# Designing a minibinder against a dual specificity phosphatase

The site on this target, the catalytic domain of a dual specificity phosphatase from Paracoccaceae, posed a problem of mixed chemistry. It was built mostly from loops, where acidic and basic side chains lay among nonpolar groups and exposed backbone. A binder had to cover the nonpolar surface while compensating polar groups for the water they lost.

Target sequence: MSVFEIFELPIVTGRIALCPSPGSSGDYPADLRDLLHWAPALVISLTVQAELQACGAAHLGDDLVRRGIDWLHLPVPDFEVPAHMDWPRLHARMTAQFDQGHGVLIHCRGGCGRSGMLVLRAMIAAGEAPDAALARLRGVRPCAVETKAQLAWAQQG

Starting binder, 63 residues: MPEFLRRMGGSPAWKAQDFYDKYGDLEKALEEFEKLFERQKEKLLPETVRAKEAVIREARKRL

Backbone model:
């Protein structure tokens, strides 16, 4: 049975985290409860819809919105980078949460490549040097950022 | 679930665990994981390649 664990780092005056898909433990309600306990203001799902469905998480967005949590579904195929992401807008939304002391939680299927890529970009955009940011992120989640393209995308800051 | 996959969870072993959960058979799970790894290998960072090779090596010891 897989483990659902949330990997958190401080960023600016807020919190950012990455994790596997809710449902990864085999018990979606329990994973959702752990996610809600972490108390994100914004959740960003990078899984494609089929991956959410496979984890029993087809209703994740509805469950979050019903509880007053903002949800952005920005699907990225595994091992890839976003094709058409409005990064300035997304960065502004995350920064607004950090400035309020809030948490932003980002997940993909495994909580490694795609999630690590987005977290790393947020850290670099916040002013961290790229090599230091990657080391800090991997100190918390060793598998973060899996492909050469994901690293290059994140380094754009 | 094979104990070695659980001990490696939080590392690139997550894909191997997904295949095992799907197939319930270590040999089949390893075959599918190896196919995925070979398909994606050129895209991966060197440290990711090494981590996934470690998963494959460890799984073969249990076959």
């Amino acid at each position: 049975m897989s483990v659902f664990e949330i990997f958190e780092l401080p960023i600016v005056t807020g919190r950012i985290a990455l994790c596997p898909s809710p449902g990864s433990s085999g018990d979606y309600p329990a994973d959702l409860r752990d996610l809600l306990h972490w108390a994100p203001a914004l959740v960003i799902s990078l899984t494609v819809q089929a991956e959410l469905q496979a984890c029993g998480a087809a209703h994740l967005g509805d469950d979050l919105v019903r509880r007053g949590i903002d949800w952005l579904h920005l699907p990225v195929p595994d091992f890839e980078v976003p094709a058409h992401m409005d990064w300035p807008r997304l960065h502004a939304r995350m920064t607004a949460q950090f400035d309020q002391g809030h948490g932003v939680l980002i997940h993909c299927r495994g909580g490694c490549g795609r999630s690590g890529m987005l977290v790393l970009r947020a850290m670099i955009a916040a002013g961290e040097a790229p090599d230091a940011a990657l080391a800090r992120l991997r100190g918390v989640r060793p598998c973060a950022v899996e492909t050469k393209a994901q690293l290059a995308w994140a380094q754009q800051g | 679930m094979p104990e070695f996959l659980r001990r490696m969870g939080g590392s690139p072993a997550w894909k191997a665990q997904d295949f095992y959960d799907k197939y319930g058979d270590l040999e089949k799970a390893l075959e599918e994981f190896e196919k995925l790894f070979e398909r994606q290998k050129e895209k991966l960072l060197p440290e990711t390649v090494r981590a996934k090779e470690a998963v494959i090596r460890e799984a073969r010891k249990r076959l």

All structures and binding effects described here were computed predictions, and none was measured.

In the starting model, binder Lys15, Leu36, Gln40 and Leu44 gathered around target Phe79. The binder's turn between helices 3 and 4 lay along target Val145 to Lys148. Salt bridges joined binder Lys15, Asp18 and Glu47 to target Asp78, Arg109 and Arg138, respectively. Each trial was compared with the working design, the best sequence up to that point, and its mutations were carried forward only if it improved on that design.

## The Phe79 patch and the binder's N-terminus

Trial 1 made p.Gln40Lys in helix 3, where the glutamine rested against target Phe79. After this mutation, predicted affinity was about the same. Lys40 still met the ring, probably because both side chains could offer it methylene groups.

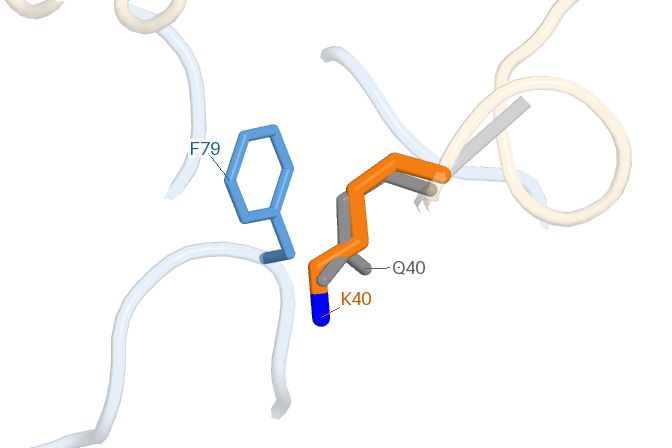
The p.Gln40Lys site beside target Phe79, with the old side chain in gray, the new one in orange and the target in blue. In every panel, a dashed line is a polar contact in that particular model; the text counts only contacts that most of the models share.

Trial 2 introduced p.Met1Ile at the binder's N-terminus, which had no lasting contact with the target. The variant was predicted to behave much like the working design. Ile1 also stayed clear of the target, and a new contact between binder Gln17 and the target's own Met1 brought no evident benefit.

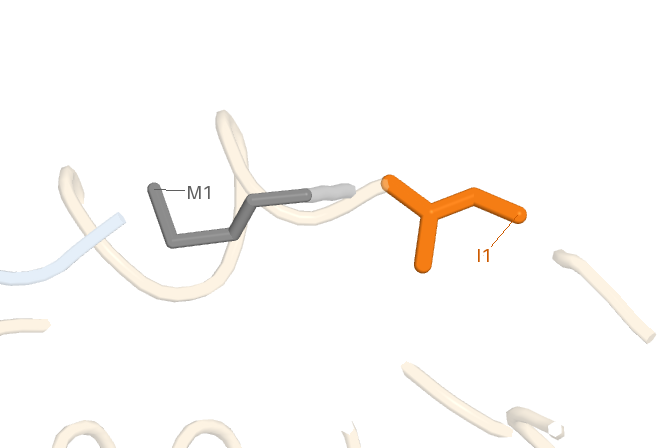
The p.Met1Ile site, with the old binder laid onto the new pose and no target residue near enough to draw.

## Target Arg138 and the neighboring loop

Trial 3 tested p.Glu47Lys in helix 4, replacing a glutamate that lay against target Arg138 and formed a salt bridge with it. With this mutation in the binder, predicted affinity fell. Lys47 touched target Arg138 and Pro142, while target Phe79 gained binder Lys52 as a neighbor and lost Leu36. Placing a positive charge beside the arginine was the likely cost.

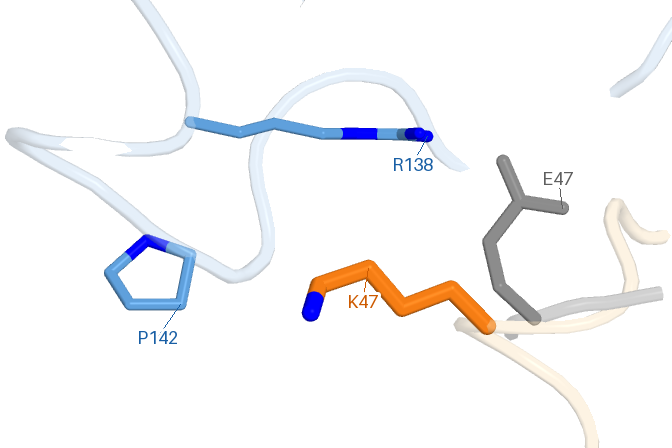
The p.Glu47Lys site with target Arg138 and Pro142.

Trial 4 combined p.Lys15Leu + p.Lys43Ala + p.Leu45Pro. Lys15 had paired with target Asp78 and touched Phe79, and Lys43 had made a main-chain hydrogen bond to target Lys148. Leu45 had covered target Val145 to Lys148 and bonded, backbone to backbone, with Glu146. After these mutations, predicted affinity was far lower. The binder could not be placed reliably, so no new contacts could be read. Proline lacks an amide hydrogen and might have broken the backbone pairing, and leucine could not form a salt bridge, but the effects were not separated.

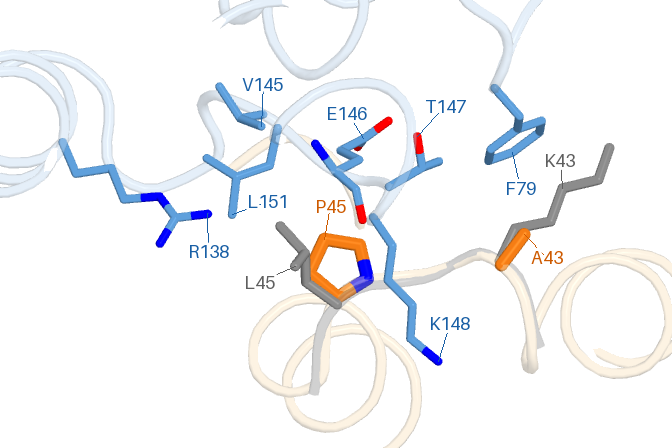
The p.Lys43Ala + p.Leu45Pro sites, laid onto the earlier design's pose, with target Phe79, Arg138, Val145 to Lys148 and Leu151.

## Helix 2 and the charged contacts across the site

Trial 5 made p.Pro12Ala in helix 2, where the proline only grazed target Cys143. The variant was predicted to be a weaker binder. Ala12 had no persistent partner, and binder Lys15 lost its salt bridge to target Asp78. The rigid proline may have mattered more for positioning the helix than for its own contact.

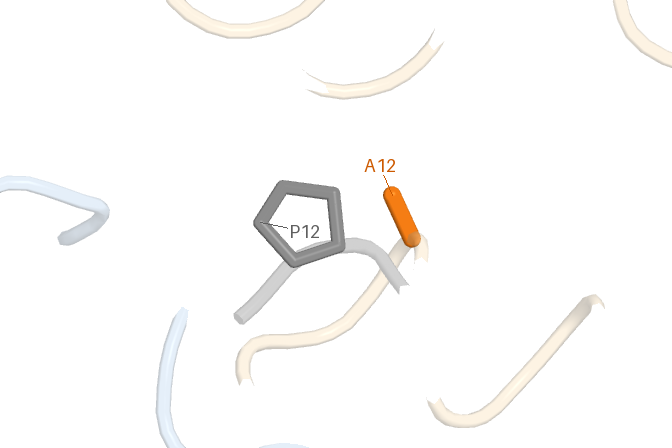
The p.Pro12Ala site, with the old binder laid onto the new pose and no target residue within drawing range.

Trial 6 combined p.Arg6Lys + p.Gln17Thr + p.Asp18Ser. Arg6 had brushed target Met1, Gln17 had no regular partner, and Asp18 had paired with target Arg109. With these mutations in place, predicted affinity roughly held. Lys6 and Thr17 behaved like their predecessors, while Ser18 only just reached Arg109. That salt bridge seemed dispensable here, perhaps because an ion pair often gains little more than it pays to shed water.

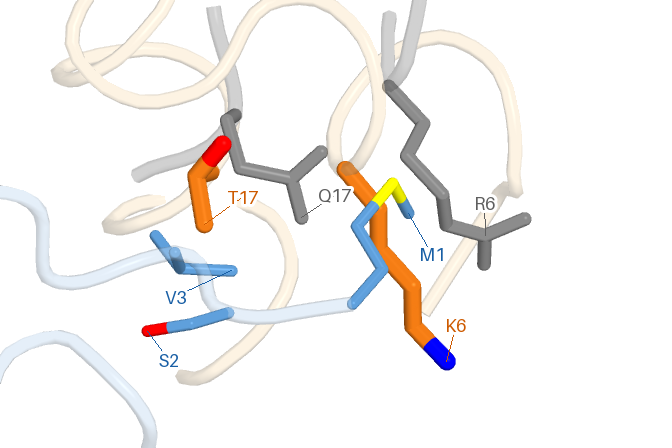
The p.Arg6Lys + p.Gln17Thr sites with target Met1, Ser2 and Val3.

Trial 7 tested p.Asp21Tyr + p.Leu36Phe + p.Glu47Asp. Asp21 had been free of the target, Leu36 had touched target Phe79, and Glu47 had paired with target Arg138. After these mutations, computed affinity was lower. The pose shifted, and Asp47 kept the salt bridge but no longer lay along the arginine. Tyr21 stayed free. Binder Ser11, Phe36 and Phe37 met Phe79, and Ser11 gained a backbone hydrogen bond to target Glu146, but Gln40 left the ring and Lys15 lost target Asp78. A bulkier residue 36 or a shorter residue 47 could have forced this exchange.

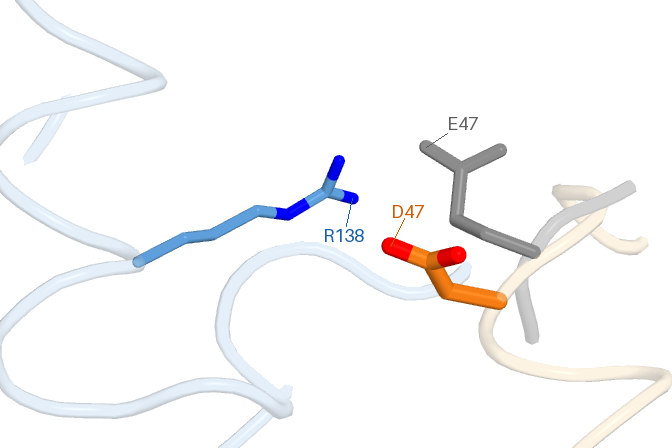
The p.Glu47Asp site with target Arg138.

Trial 8 introduced p.Trp14Arg + p.Lys15Arg + p.Thr48Asn. Trp14 had touched target Val3, Lys15 had engaged target Asp78 and Phe79, and Thr48 had leaned on target Glu146 and bonded to its backbone. The variant was modelled as roughly equivalent to the working design. Arg15 added a salt bridge to Glu146, and Asn48 bonded to the backbone of target Val145 and Glu146. Arg14 bonded to the backbone of target Gly110 but came near the like charge of target Arg141. Gains and penalties may have cancelled.

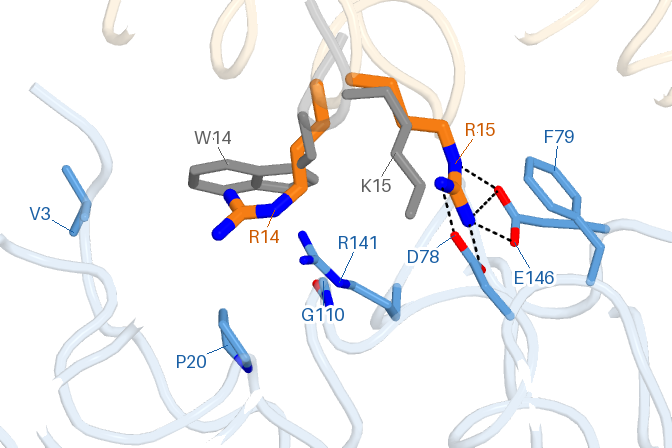
The p.Trp14Arg + p.Lys15Arg sites with target Val3, Pro20, Asp78, Phe79, Gly110, Arg141 and Glu146.

Trial 9 made p.Pro12Asp + p.Gln40His + p.Leu45Ser. Pro12 had skimmed target Cys143, Gln40 had met target Phe79, and Leu45 had covered target Val145 to Lys148. When these mutations entered the binder, predicted affinity fell. His40 kept the ring contact, but Asp12 sat near the like charge of target Glu146, and Ser45 retained only the backbone bond. Among other changes, binder Asp18 lost its salt bridge and Leu36 left Phe79. Repulsion and lost nonpolar cover were both plausible causes.

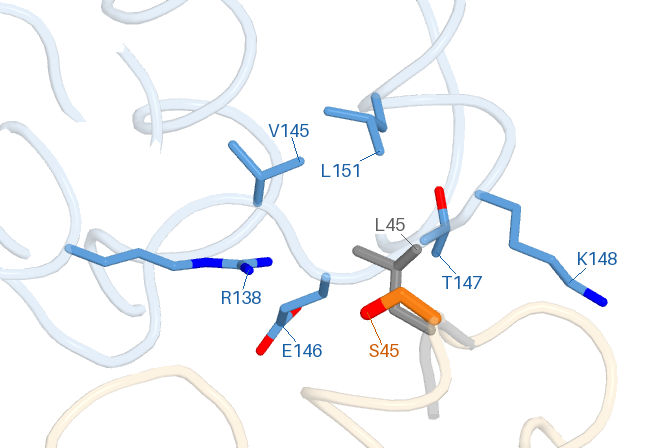
The p.Leu45Ser site with target Arg138, Val145 to Lys148 and Leu151.

Trial 10 combined p.Asp21Pro + p.Gln40Lys + p.Glu47Tyr. Asp21 had no partner, Gln40 had touched target Phe79, and Glu47 had paired with target Arg138. After these mutations, expected affinity was about the same. In a shifted pose, Pro21 stayed free and Lys40 met Phe79, while Tyr47 lay against Arg138 and bonded to the backbone of target Pro142. These contacts may have replaced the salt bridge, suggesting that position 47 did not strictly need an acid.

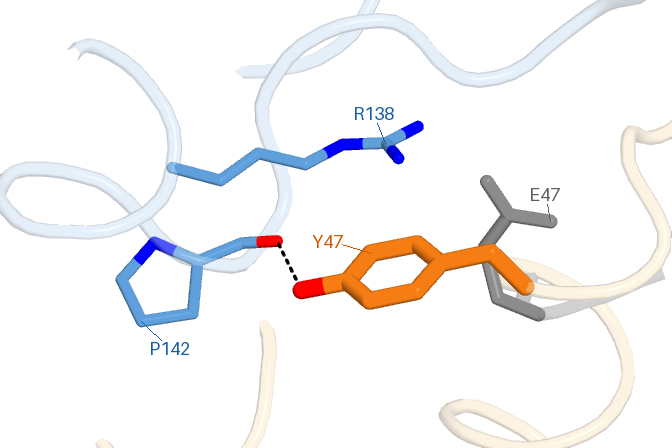
The p.Glu47Tyr site with target Arg138 and Pro142.

Trial 11 made p.Lys15Arg alone, at the lysine that paired with target Asp78 and touched Phe79. The variant was predicted to be an improved binder and became the working design. Arg15 kept those contacts and also formed a salt bridge with target Glu146, probably because its broad guanidinium group could span the acids. In hindsight, the other mutations of trial 8 had likely offset this gain.

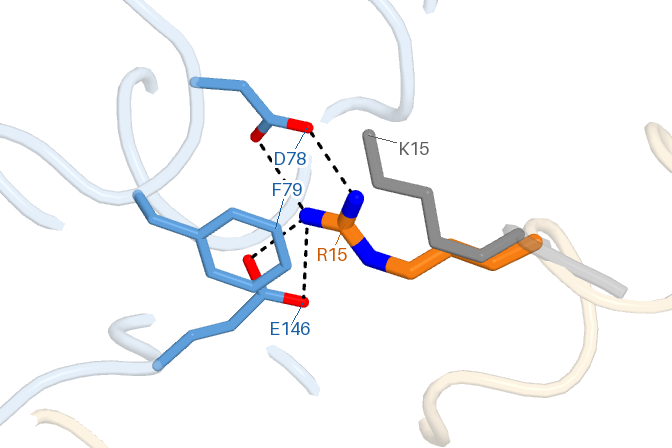
The p.Lys15Arg site with target Asp78, Phe79 and Glu146.

## The periphery of the interface

Trial 12 introduced p.Pro2Leu, at a loop residue with no lasting target contact. With this mutation in the binder, predicted affinity fell. Leu2 found no partner either, although binder Ser11 now touched target Cys112 and hydrogen-bonded to target Glu146. The contacts did not explain the loss.

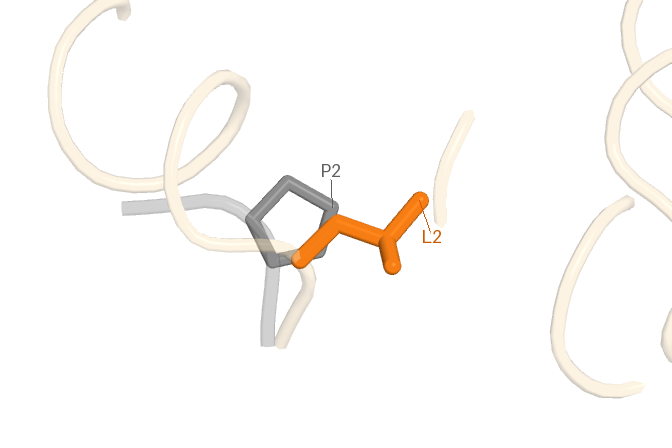
The p.Pro2Leu site, with no target residue near enough to draw.

Trial 13 tested p.Ala16Leu, at a helix 2 residue that did not engage the target. After this mutation, predicted affinity was essentially unchanged. Leu16 also stayed clear. Binder Leu44 gained contact with target Glu146, while Arg15 lost both Glu146 and Phe79, a warning against reading too much into any single modelled contact.

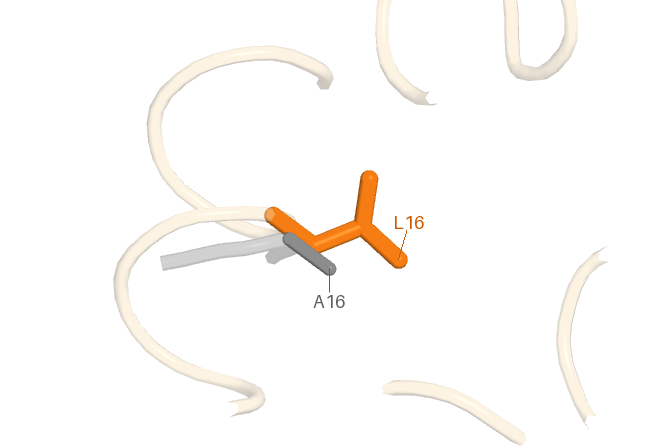
The p.Ala16Leu site, with no target residue within drawing range.

## Around target Glu146

Trial 14 made p.Leu45His. In the working design, Leu45 covered target Val145 to Lys148 as well as Leu151, and its backbone paired with that of Glu146. The variant was predicted to be a severely compromised binder. His45 kept only the backbone bond, and binder Lys43 and Glu47 no longer rested on target Thr147 and Arg138, respectively. As with serine in trial 9, a more polar side chain apparently could not reproduce leucine's fit.

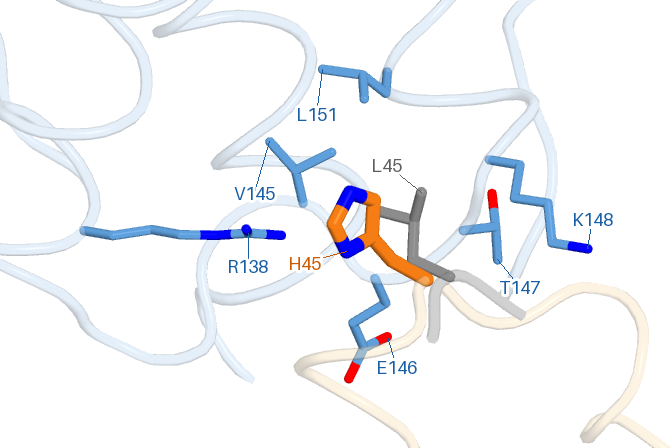
The p.Leu45His site with target Arg138, Val145 to Lys148 and Leu151.

Trial 15 introduced p.Lys43Gln, where the lysine leaned on target Thr147 and made a main-chain bond to target Lys148. With this mutation in place, computed affinity fell. Gln43 kept the bond but lost Thr147, and binder Arg15 lost its bridge to target Glu146. New contacts by binder Pro12 and Leu44 did not compensate. Lysine's long chain may have helped to seat the turn.

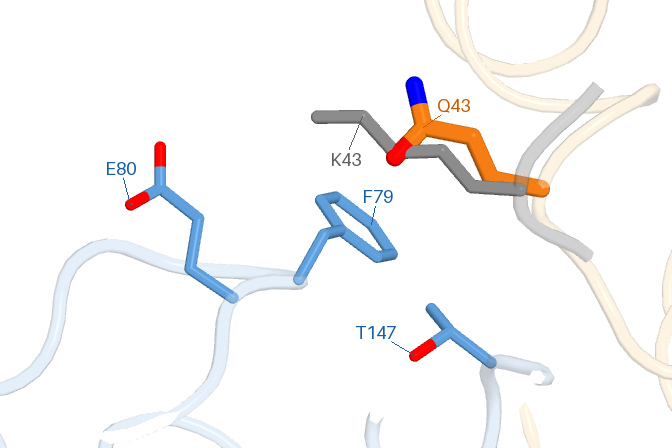
The p.Lys43Gln site with target Phe79, Glu80 and Thr147.

Trial 16 tested p.Lys52His in helix 4, where the lysine had no regular target partner. After this mutation, predicted affinity was higher, and His52 joined Arg15 in the working design. The histidine only brushed target Glu146, while binder Lys43 and Glu47 ceased to lie against target Thr147 and Arg138. These contacts offered no clear reason for the gain.

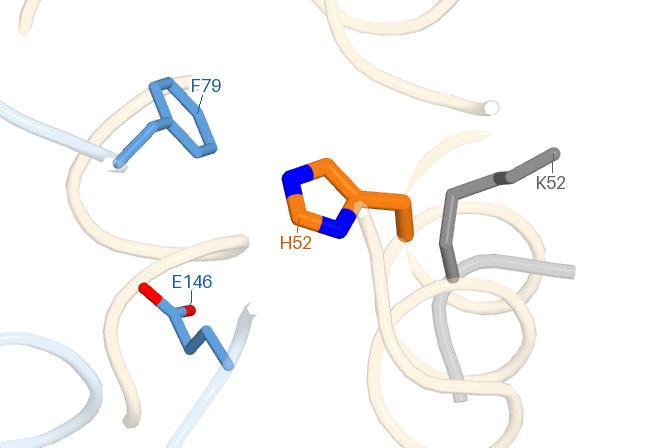
The p.Lys52His site with target Phe79 and Glu146.

## Around target Arg109 and Gly110

Trial 17 combined p.Pro2Leu + p.Trp14Met + p.Ala16Leu. Pro2 and Ala16 had no partners, and Trp14 by then rested on target Arg109 and Gly110. The variant was predicted to be an improved binder, and all its mutations were kept. Met14 retained those contacts and added target Pro20, binder Arg6 settled against target Met1, and both new leucines stayed clear. Flexible methionine may have fitted better than the rigid indole, but it was never tested alone. On an earlier background, p.Pro2Leu had been unfavorable and p.Ala16Leu neutral, so credit belonged only to the combination.

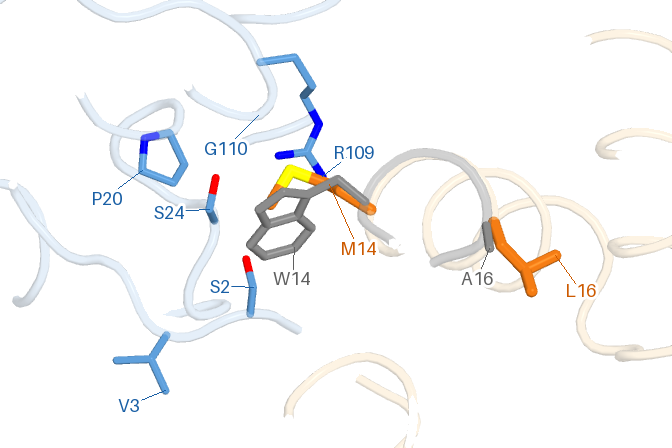
The p.Trp14Met + p.Ala16Leu sites with target Ser2, Val3, Pro20, Ser24, Arg109 and Gly110.

## The whole interface

The best design carried p.Pro2Leu + p.Trp14Met + p.Lys15Arg + p.Ala16Leu + p.Lys52His. It was predicted to bind far better than the starting design, and its interface was modelled with confidence.

Final sequence: MLEFLRRMGGSPAMRLQDFYDKYGDLEKALEEFEKLFERQKEKLLPETVRAHEAVIREARKRL

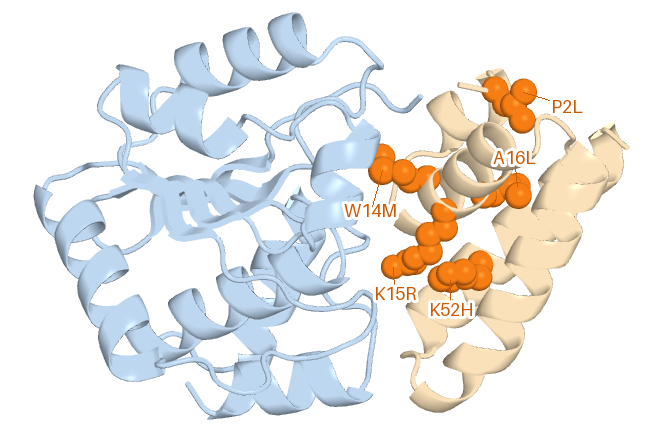
The final complex, with the target in pale blue, the binder in pale orange and the side chains that differ from the start as orange spheres.

The predictions favored a binder with leucine at position 45 covering target Val145 to Lys148 and Leu151, amid hydrogen bonds from binder residues 42, 43, 45 and 48. They favored arginine at 15 between target Asp78 and Glu146, where it joined binder Leu36, Gln40 and Leu44 around target Phe79. Proline at 12, lysine at 43 and histidine at 52 were also preferred, as was methionine at 14 within its combination. Position 40 accepted lysine, and in combinations position 18 accepted serine and position 47 tyrosine.

The predictions argued against a positive charge at 47 beside target Arg138 and, less certainly, an acid at 12 near target Glu146. Above all, they disfavored giving up the nonpolar cover of binder Leu45, even when its backbone hydrogen bond survived.